The target is an HTH cro/C1-type domain-containing protein from Fastidiosibacteraceae.

Target sequence: MRMNINAYSHLKEMLGERLTLAMAVRSIRETDNISQGDMAKQLNVTQAYLSDIENRRKMISPKKAAEIADILGQSQKQFIRLAIQDLLDRDGLHYDVDLHDVA

Starting nanobody, numbered sequentially along its chain: QVQLAESGGGLVQPGGSLRLSCSASGGFSIMLAVGWYRQAPGKQRELVASILLFLGDKTNYADSVKGRFTISRDNVEKRVYLEMNNLKPEDTAVYYCNAVDLNGDYWGQGTQVTVSS

All structures here are computed, and each change in binding reflects how a model rates the predicted interface, not a measurement.

## Position 50 in CDR2

The starting nanobody is the first template, the design a candidate has to beat. The model cannot place it reliably on the target, so its Ser50 has no dependable contacts. What does tyrosine in place of Ser50 achieve?

Predicted binding is essentially unchanged. The new ring only grazes the target's Met14, probably too little to anchor the nanobody, and serine stays.

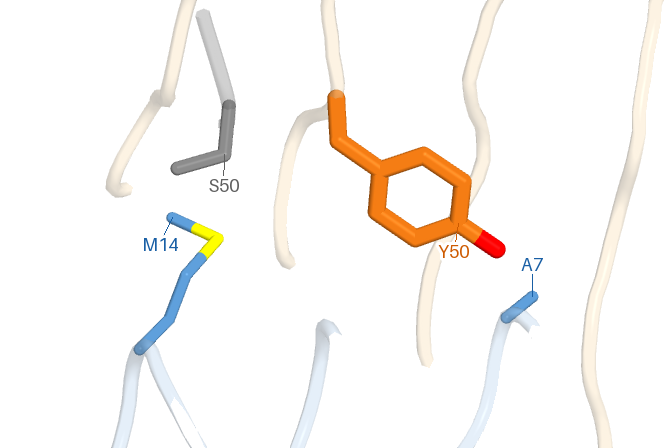
Tyrosine in place of Ser50 is shown with target Ala7 and Met14, with the old side chain gray, the new one orange and target residues blue. Each close-up shows one of several predicted models, with close polar atoms joined by dashes; only those that persist from model to model count as bonds in the text.

## Position 35 in CDR1

Gly35 has no side chain and, in this unsettled complex, no known partner. How does the nanobody fare with histidine in place of Gly35?

This candidate is a better predicted binder and becomes the template. His35 rests against Ala7 and His10 in a target helix. Its ring likely supplies a contact surface that glycine cannot, helping the nanobody settle into position.

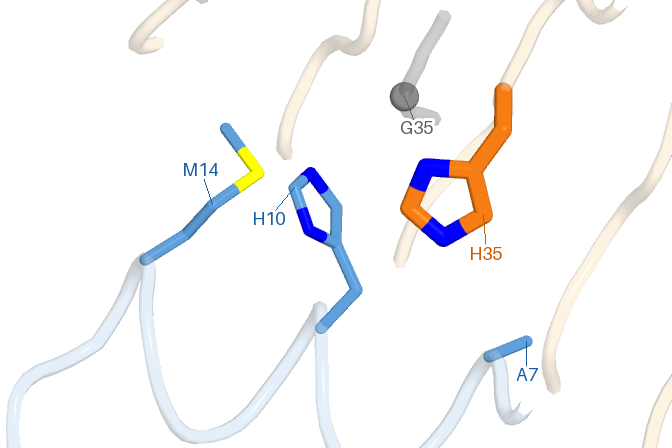
Histidine in place of Gly35 is shown with target Ala7, His10 and Met14.

## Position 58 in CDR2

The nanobody's Lys58 just brushes the target's Met14. Does arginine in place of Lys58, with the same charge but more hydrogen-bond donors, make a difference?

The replacement is predicted to be harmless, without being helpful. Arg58 hydrogen-bonds to the backbone of Met14, but an exposed bond may be worth little when water can serve equally well. The template keeps lysine.

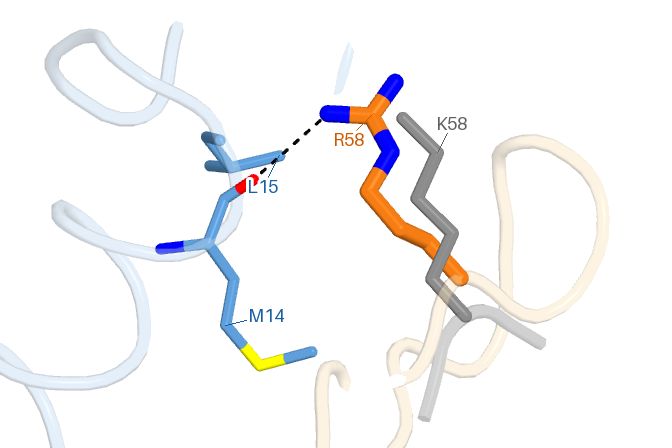
Arginine in place of Lys58 is shown with target Met14 and Leu15.

## Position 102 in CDR3

Leu102 nestles against the target's Ala24, Gln78, Phe79 and Leu82, while its backbone hydrogen-bonds to Tyr8. What follows from aspartate in place of Leu102?

A large predicted loss follows, and the model can no longer place the nanobody with confidence. This patch is mostly hydrophobic, and a carboxylate would probably shed water there with little in return. Leucine stays.

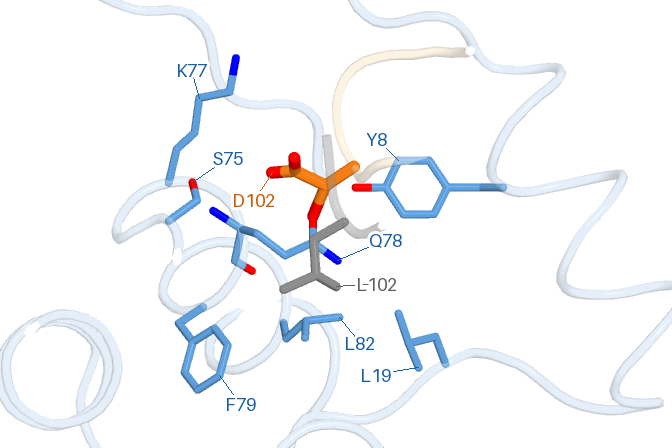
Aspartate in place of Leu102 is shown with target residues including Tyr8, Gln78, Phe79 and Leu82.

## Position 100 in CDR3

The nanobody's Val100 lies against Ala7 and Tyr8 of the target. How does the interface respond to lysine in place of Val100?

Predicted binding is greatly reduced, with no reliable arrangement of the two proteins. A compact nonpolar side chain suits a methyl group and an aromatic ring, whereas lysine is probably too long and too costly to bury. Valine is kept.

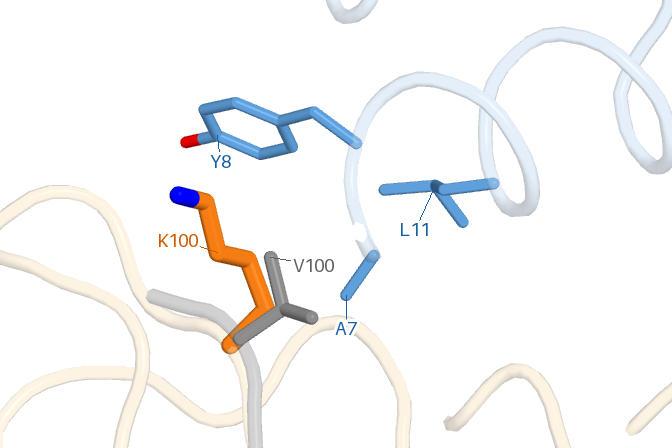
Lysine in place of Val100 is shown with target Ala7, Tyr8 and Leu11.

## Glutamate at position 102

Leu102 still sits among the target's Ala24, Gln78, Phe79 and Leu82. Does glutamate in place of Leu102, a carbon longer than aspartate, behave differently?

It too gives a much poorer predicted binder with no settled placement, and it is dropped. The extra reach does not help, which suggests that the patch objects to negative charge or to losing leucine's nonpolar surface.

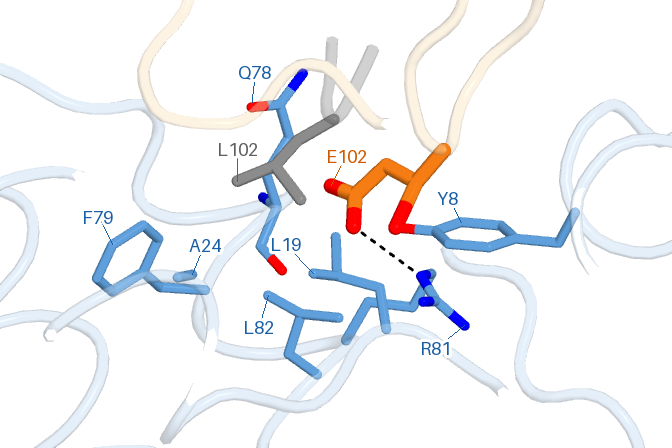
Glutamate in place of Leu102 is shown with target residues including Ala24, Gln78, Phe79 and Leu82.

## Position 30 in CDR1

The nanobody's Ile30 touches Gln74 in a target loop. What happens with tyrosine in place of Ile30?

The result is a large predicted gain, and this candidate, carrying His35 and Tyr30, becomes the template. Tyr30 keeps the Gln74 contact and also reaches Ile28 in a target helix. The longer, flatter side chain seems to bridge loop and helix, outweighing a contact lost elsewhere between the nanobody's Phe54 and the target's Leu15.

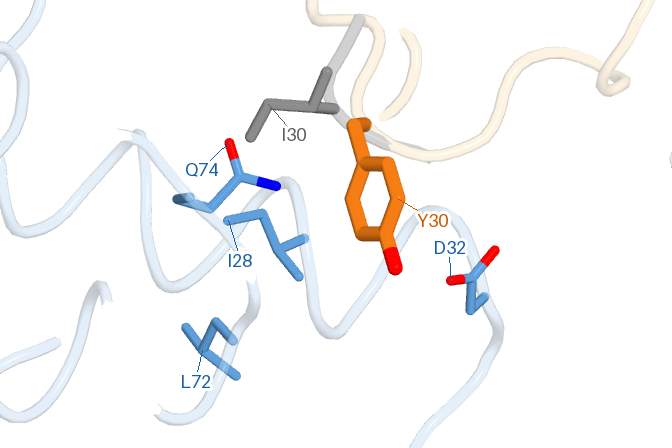
Tyrosine in place of Ile30 is shown with target Ile28, Asp32, Leu72 and Gln74.

## Position 106 in CDR3

Tyr106 has no consistent contact with the target. What comes of the larger ring of tryptophan in place of Tyr106?

Predicted binding stays about level. Trp106 finds no lasting partner either, so its added surface presumably goes unused. The template retains tyrosine.

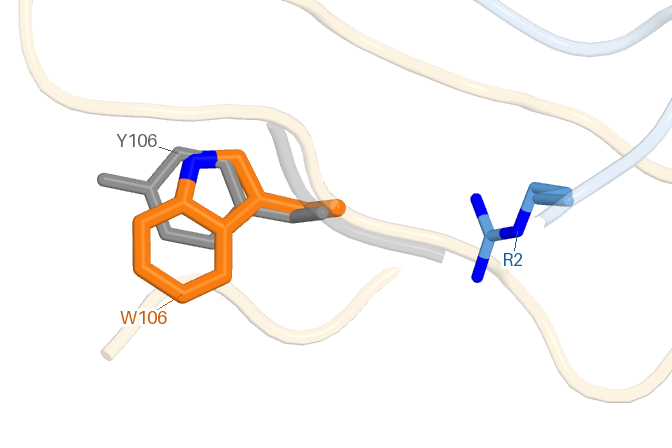
Tryptophan in place of Tyr106 is shown with target Arg2.

## Position 54 in CDR2

Phe54 lies along a target helix, against Met23, Ser27 and Glu30. What is the effect of a small polar side chain, asparagine in place of Phe54?

The replacement is predicted to be harmless, though it brings no gain and is not adopted. Asn54 gives up the ring's contacts and hydrogen-bonds to the target's Thr31.

Other nanobody residues adjust. Leu55 loses its backbone bond to target Glu30 but now touches Leu15 and Met23, and Tyr30 takes over from Ser29 in bonding to target Asp32. These shifts may compensate for the missing ring.

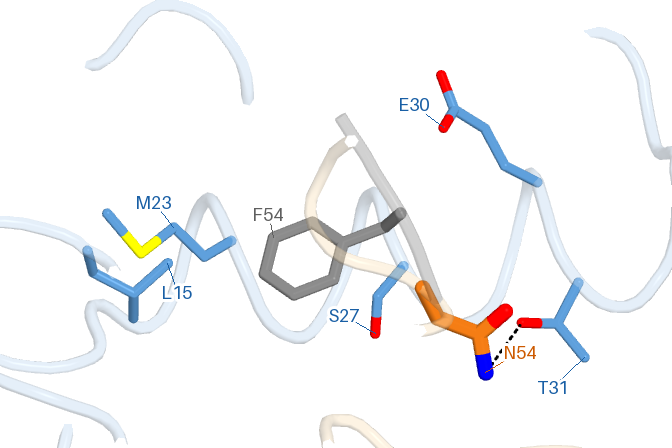
Asparagine in place of Phe54 is shown with target Leu15, Met23, Ser27, Glu30 and Thr31.

## Phenylalanine at position 102

In the present template, Leu102 contacts the target's Ala24 and Phe79 and bonds through its backbone to Tyr8. How does a larger hydrophobic residue, phenylalanine in place of Leu102, compare?

It makes a poorer predicted binder, although the drop is smaller than with the acids. Phe102 keeps Ala24 and Phe79 and adds Ile28 and Gln74, but the bond to Tyr8 disappears. The ring may shift the loop to make room, so shape appears to matter along with hydrophobicity. Leucine remains.

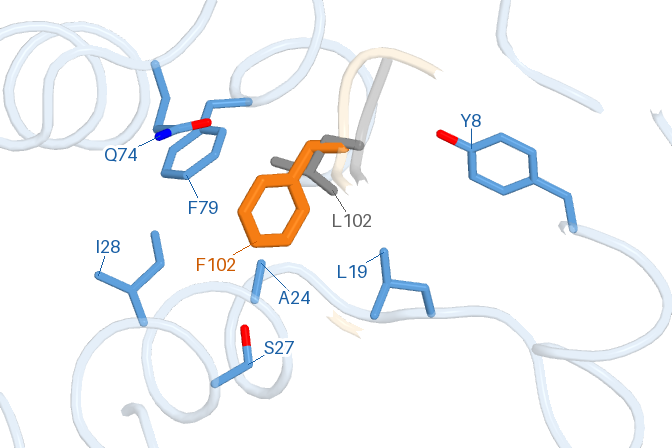
Phenylalanine in place of Leu102 is shown with target residues including Tyr8, Ala24, Ile28, Gln74 and Phe79.

## Position 98 in CDR3

The nanobody's Asn98 makes only glancing contact with the target's Ala7. What does phenylalanine in place of Asn98 do?

It is predicted to be very harmful and is discarded. Phe98 does press against Ala7, and the nanobody's Phe54 regains target Leu15. However, His35 loses its contacts with Ala7 and His10, including a hydrogen bond to the Ala7 backbone. The new ring probably crowds out a more valuable neighbor.

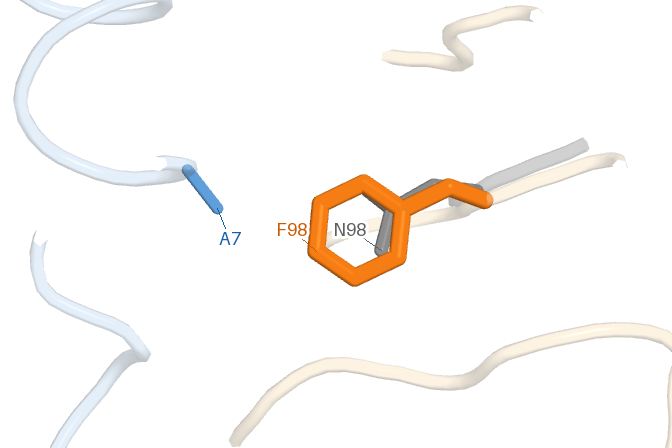
Phenylalanine in place of Asn98 is shown with target Ala7.

## Position 32 in CDR1

The nanobody's Leu32 sits against two target leucines, Leu11 and Leu19. How does a polar residue, glutamine in place of Leu32, do in this company?

Predicted binding is improved, and Gln32 joins His35 and Tyr30 in the template. Glutamine keeps both leucine contacts and adds a hydrogen bond to the target's Ser27. Its carbon stem likely serves the nonpolar surface while its uncharged amide finds a partner.

The target's Thr31 also becomes more involved, which may contribute. It gains contact with the nanobody's Leu53 and hydrogen bonds with the Met31 backbone and with framework Arg73.

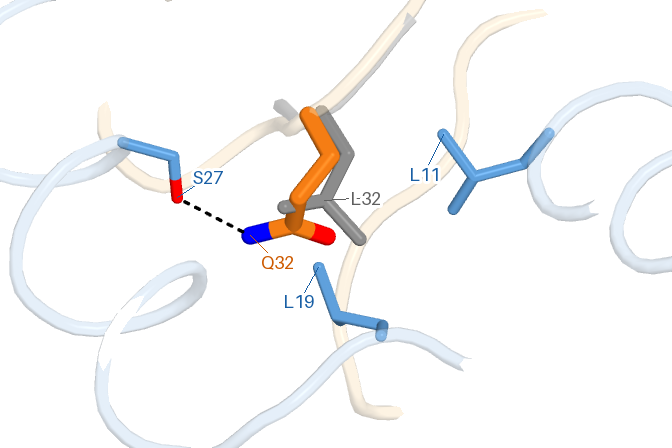
Glutamine in place of Leu32 is shown with target Leu11, Leu19 and Ser27.

## Position 54 alongside Gln32

Phe54 still rests on the target's Met23, Ser27 and Glu30. What does asparagine in place of Phe54 do now that the template carries Gln32?

This time there is a large predicted loss, and the complex has no dependable arrangement. The only difference from the earlier asparagine candidate is at position 32, so the effect depends on context. Perhaps CDR2 can no longer adjust as it did, or the interface cannot spare both Leu32 and Phe54. Phenylalanine stays.

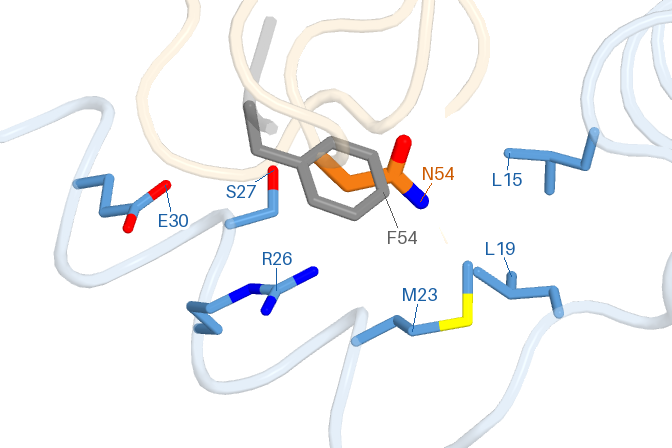
Asparagine in place of Phe54 is shown with target residues including Met23, Ser27 and Glu30.

## Position 104 in CDR3

Gly104 hydrogen-bonds through its backbone to the target's Tyr8. What changes with serine in place of Gly104?

The candidate is a far poorer predicted binder and is set aside. Ser104 makes the same backbone bond, so the contacts do not explain the drop.

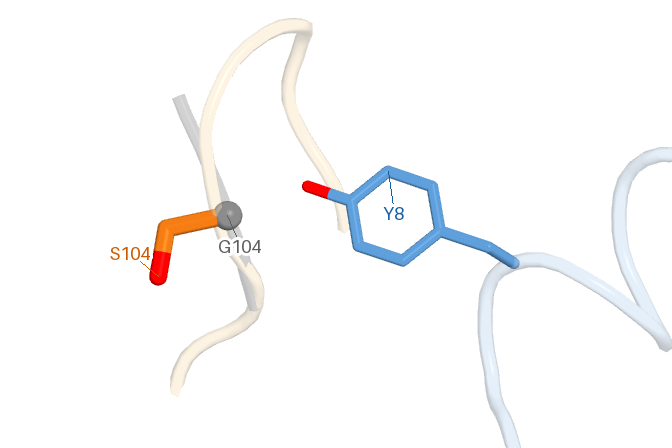
Serine in place of Gly104 is shown with target Tyr8.

## Threonine at position 104

The template still has Gly104, with its backbone bond to target Tyr8. What about the somewhat bulkier threonine in place of Gly104?

Predicted binding is about the same, so glycine is kept. The bond to Tyr8 again survives. Since threonine is tolerated, neither lack of space nor a strict need for glycine accounts for the serine result.

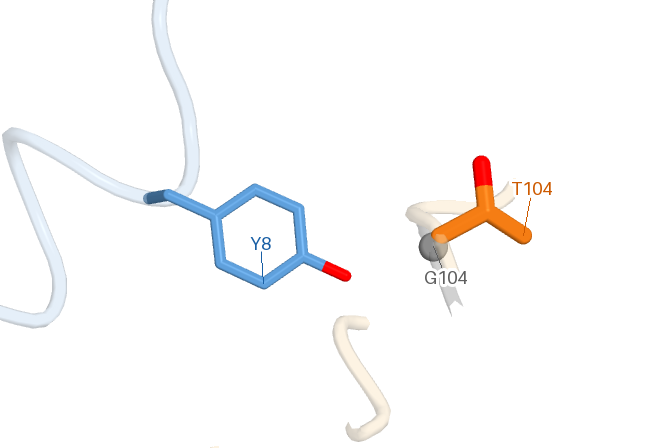
Threonine in place of Gly104 is shown with target Tyr8.

## Leucine at position 54

The ring of Phe54 covers the target's Met23, Ser27 and Glu30. How does leucine in place of Phe54, hydrophobic but not aromatic, perform?

Predicted binding is sharply reduced, and the nanobody's placement becomes uncertain. With Gln32 present, neither leucine nor asparagine can stand in, suggesting that this template relies on the ring's broad, flat shape. Phe54 is retained.

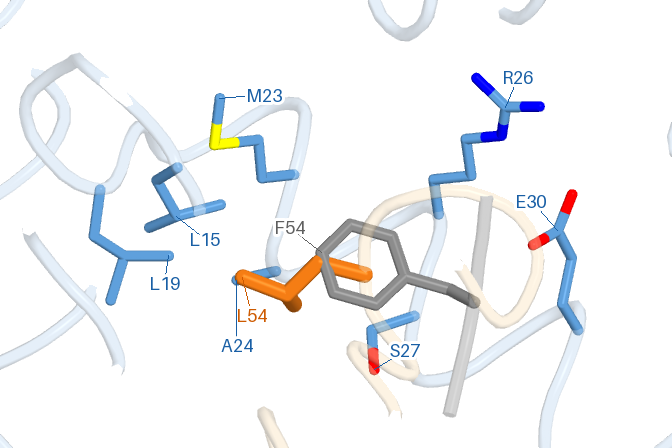
Leucine in place of Phe54 is shown with target residues including Met23, Ser27 and Glu30.

## Position 53 in CDR2

The nanobody's Leu53 leans on the target's Thr31 and hydrogen-bonds to it through the backbone. What results from phenylalanine in place of Leu53?

The replacement is predicted to be very harmful, leaving no convincing complex. A rigid ring may not fit where the loop approaches the helix so closely. Leucine stays.

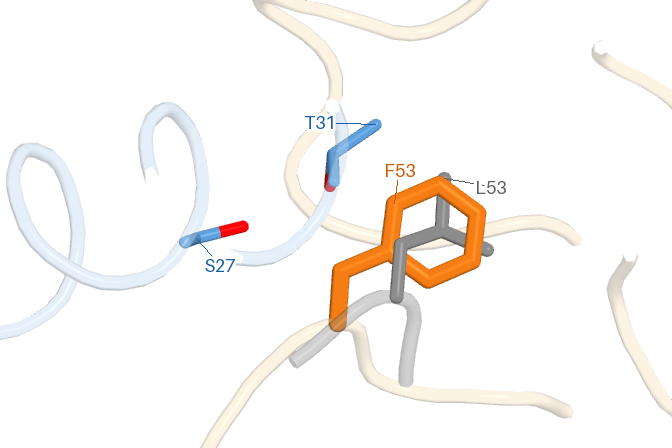
Phenylalanine in place of Leu53 is shown with target Ser27 and Thr31.

## The resulting nanobody

The best design carries Tyr30, Gln32 and His35, all in CDR1. It is a far better predicted binder than the starting nanobody, and its interface is modelled with confidence.

Final sequence: QVQLAESGGGLVQPGGSLRLSCSASGGFSYMQAVHWYRQAPGKQRELVASILLFLGDKTNYADSVKGRFTISRDNVEKRVYLEMNNLKPEDTAVYYCNAVDLNGDYWGQGTQVTVSS

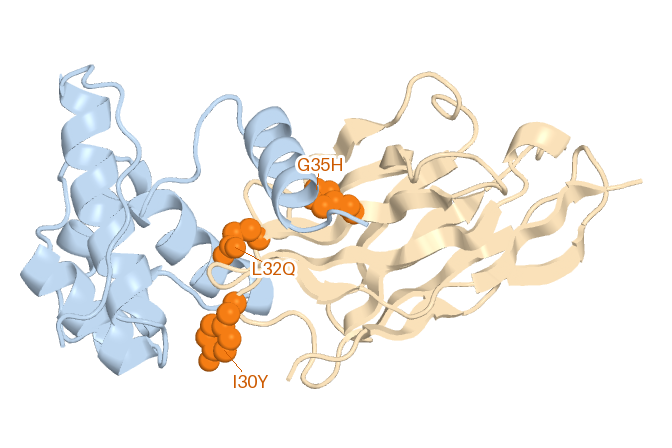
The whole final complex is shown with the target pale blue, the nanobody pale orange and side chains that differ from the start as orange spheres.

## What this target asks of a binder

In CDR1, the predictions favor histidine at 35 against target Ala7 and His10, tyrosine at 30 spanning Ile28 and Gln74, and glutamine at 32, which touches Leu11 and Leu19 while bonding to Ser27.

In CDR3, they favor moderately sized nonpolar side chains: valine at 100 against target Ala7 and Tyr8, and leucine at 102 against Ala24, Gln78, Phe79 and Leu82. Backbone bonds from nanobody residues 101 and 104 hold Tyr8. In CDR2, they favor leucine at 53 beside target Thr31 and, with Gln32 present, phenylalanine at 54 across Met23, Ser27 and Glu30.

The predictions argue against lysine at nanobody position 100, acids at 102, phenylalanine at 53, 98 or 102 and, for unclear reasons, serine at 104. The larger side chains tried at 50, 58 and 106 offer no predicted gain. A new contact seems most useful when it leaves neighboring ones intact, and a replacement tolerated in one template needs checking again in the next.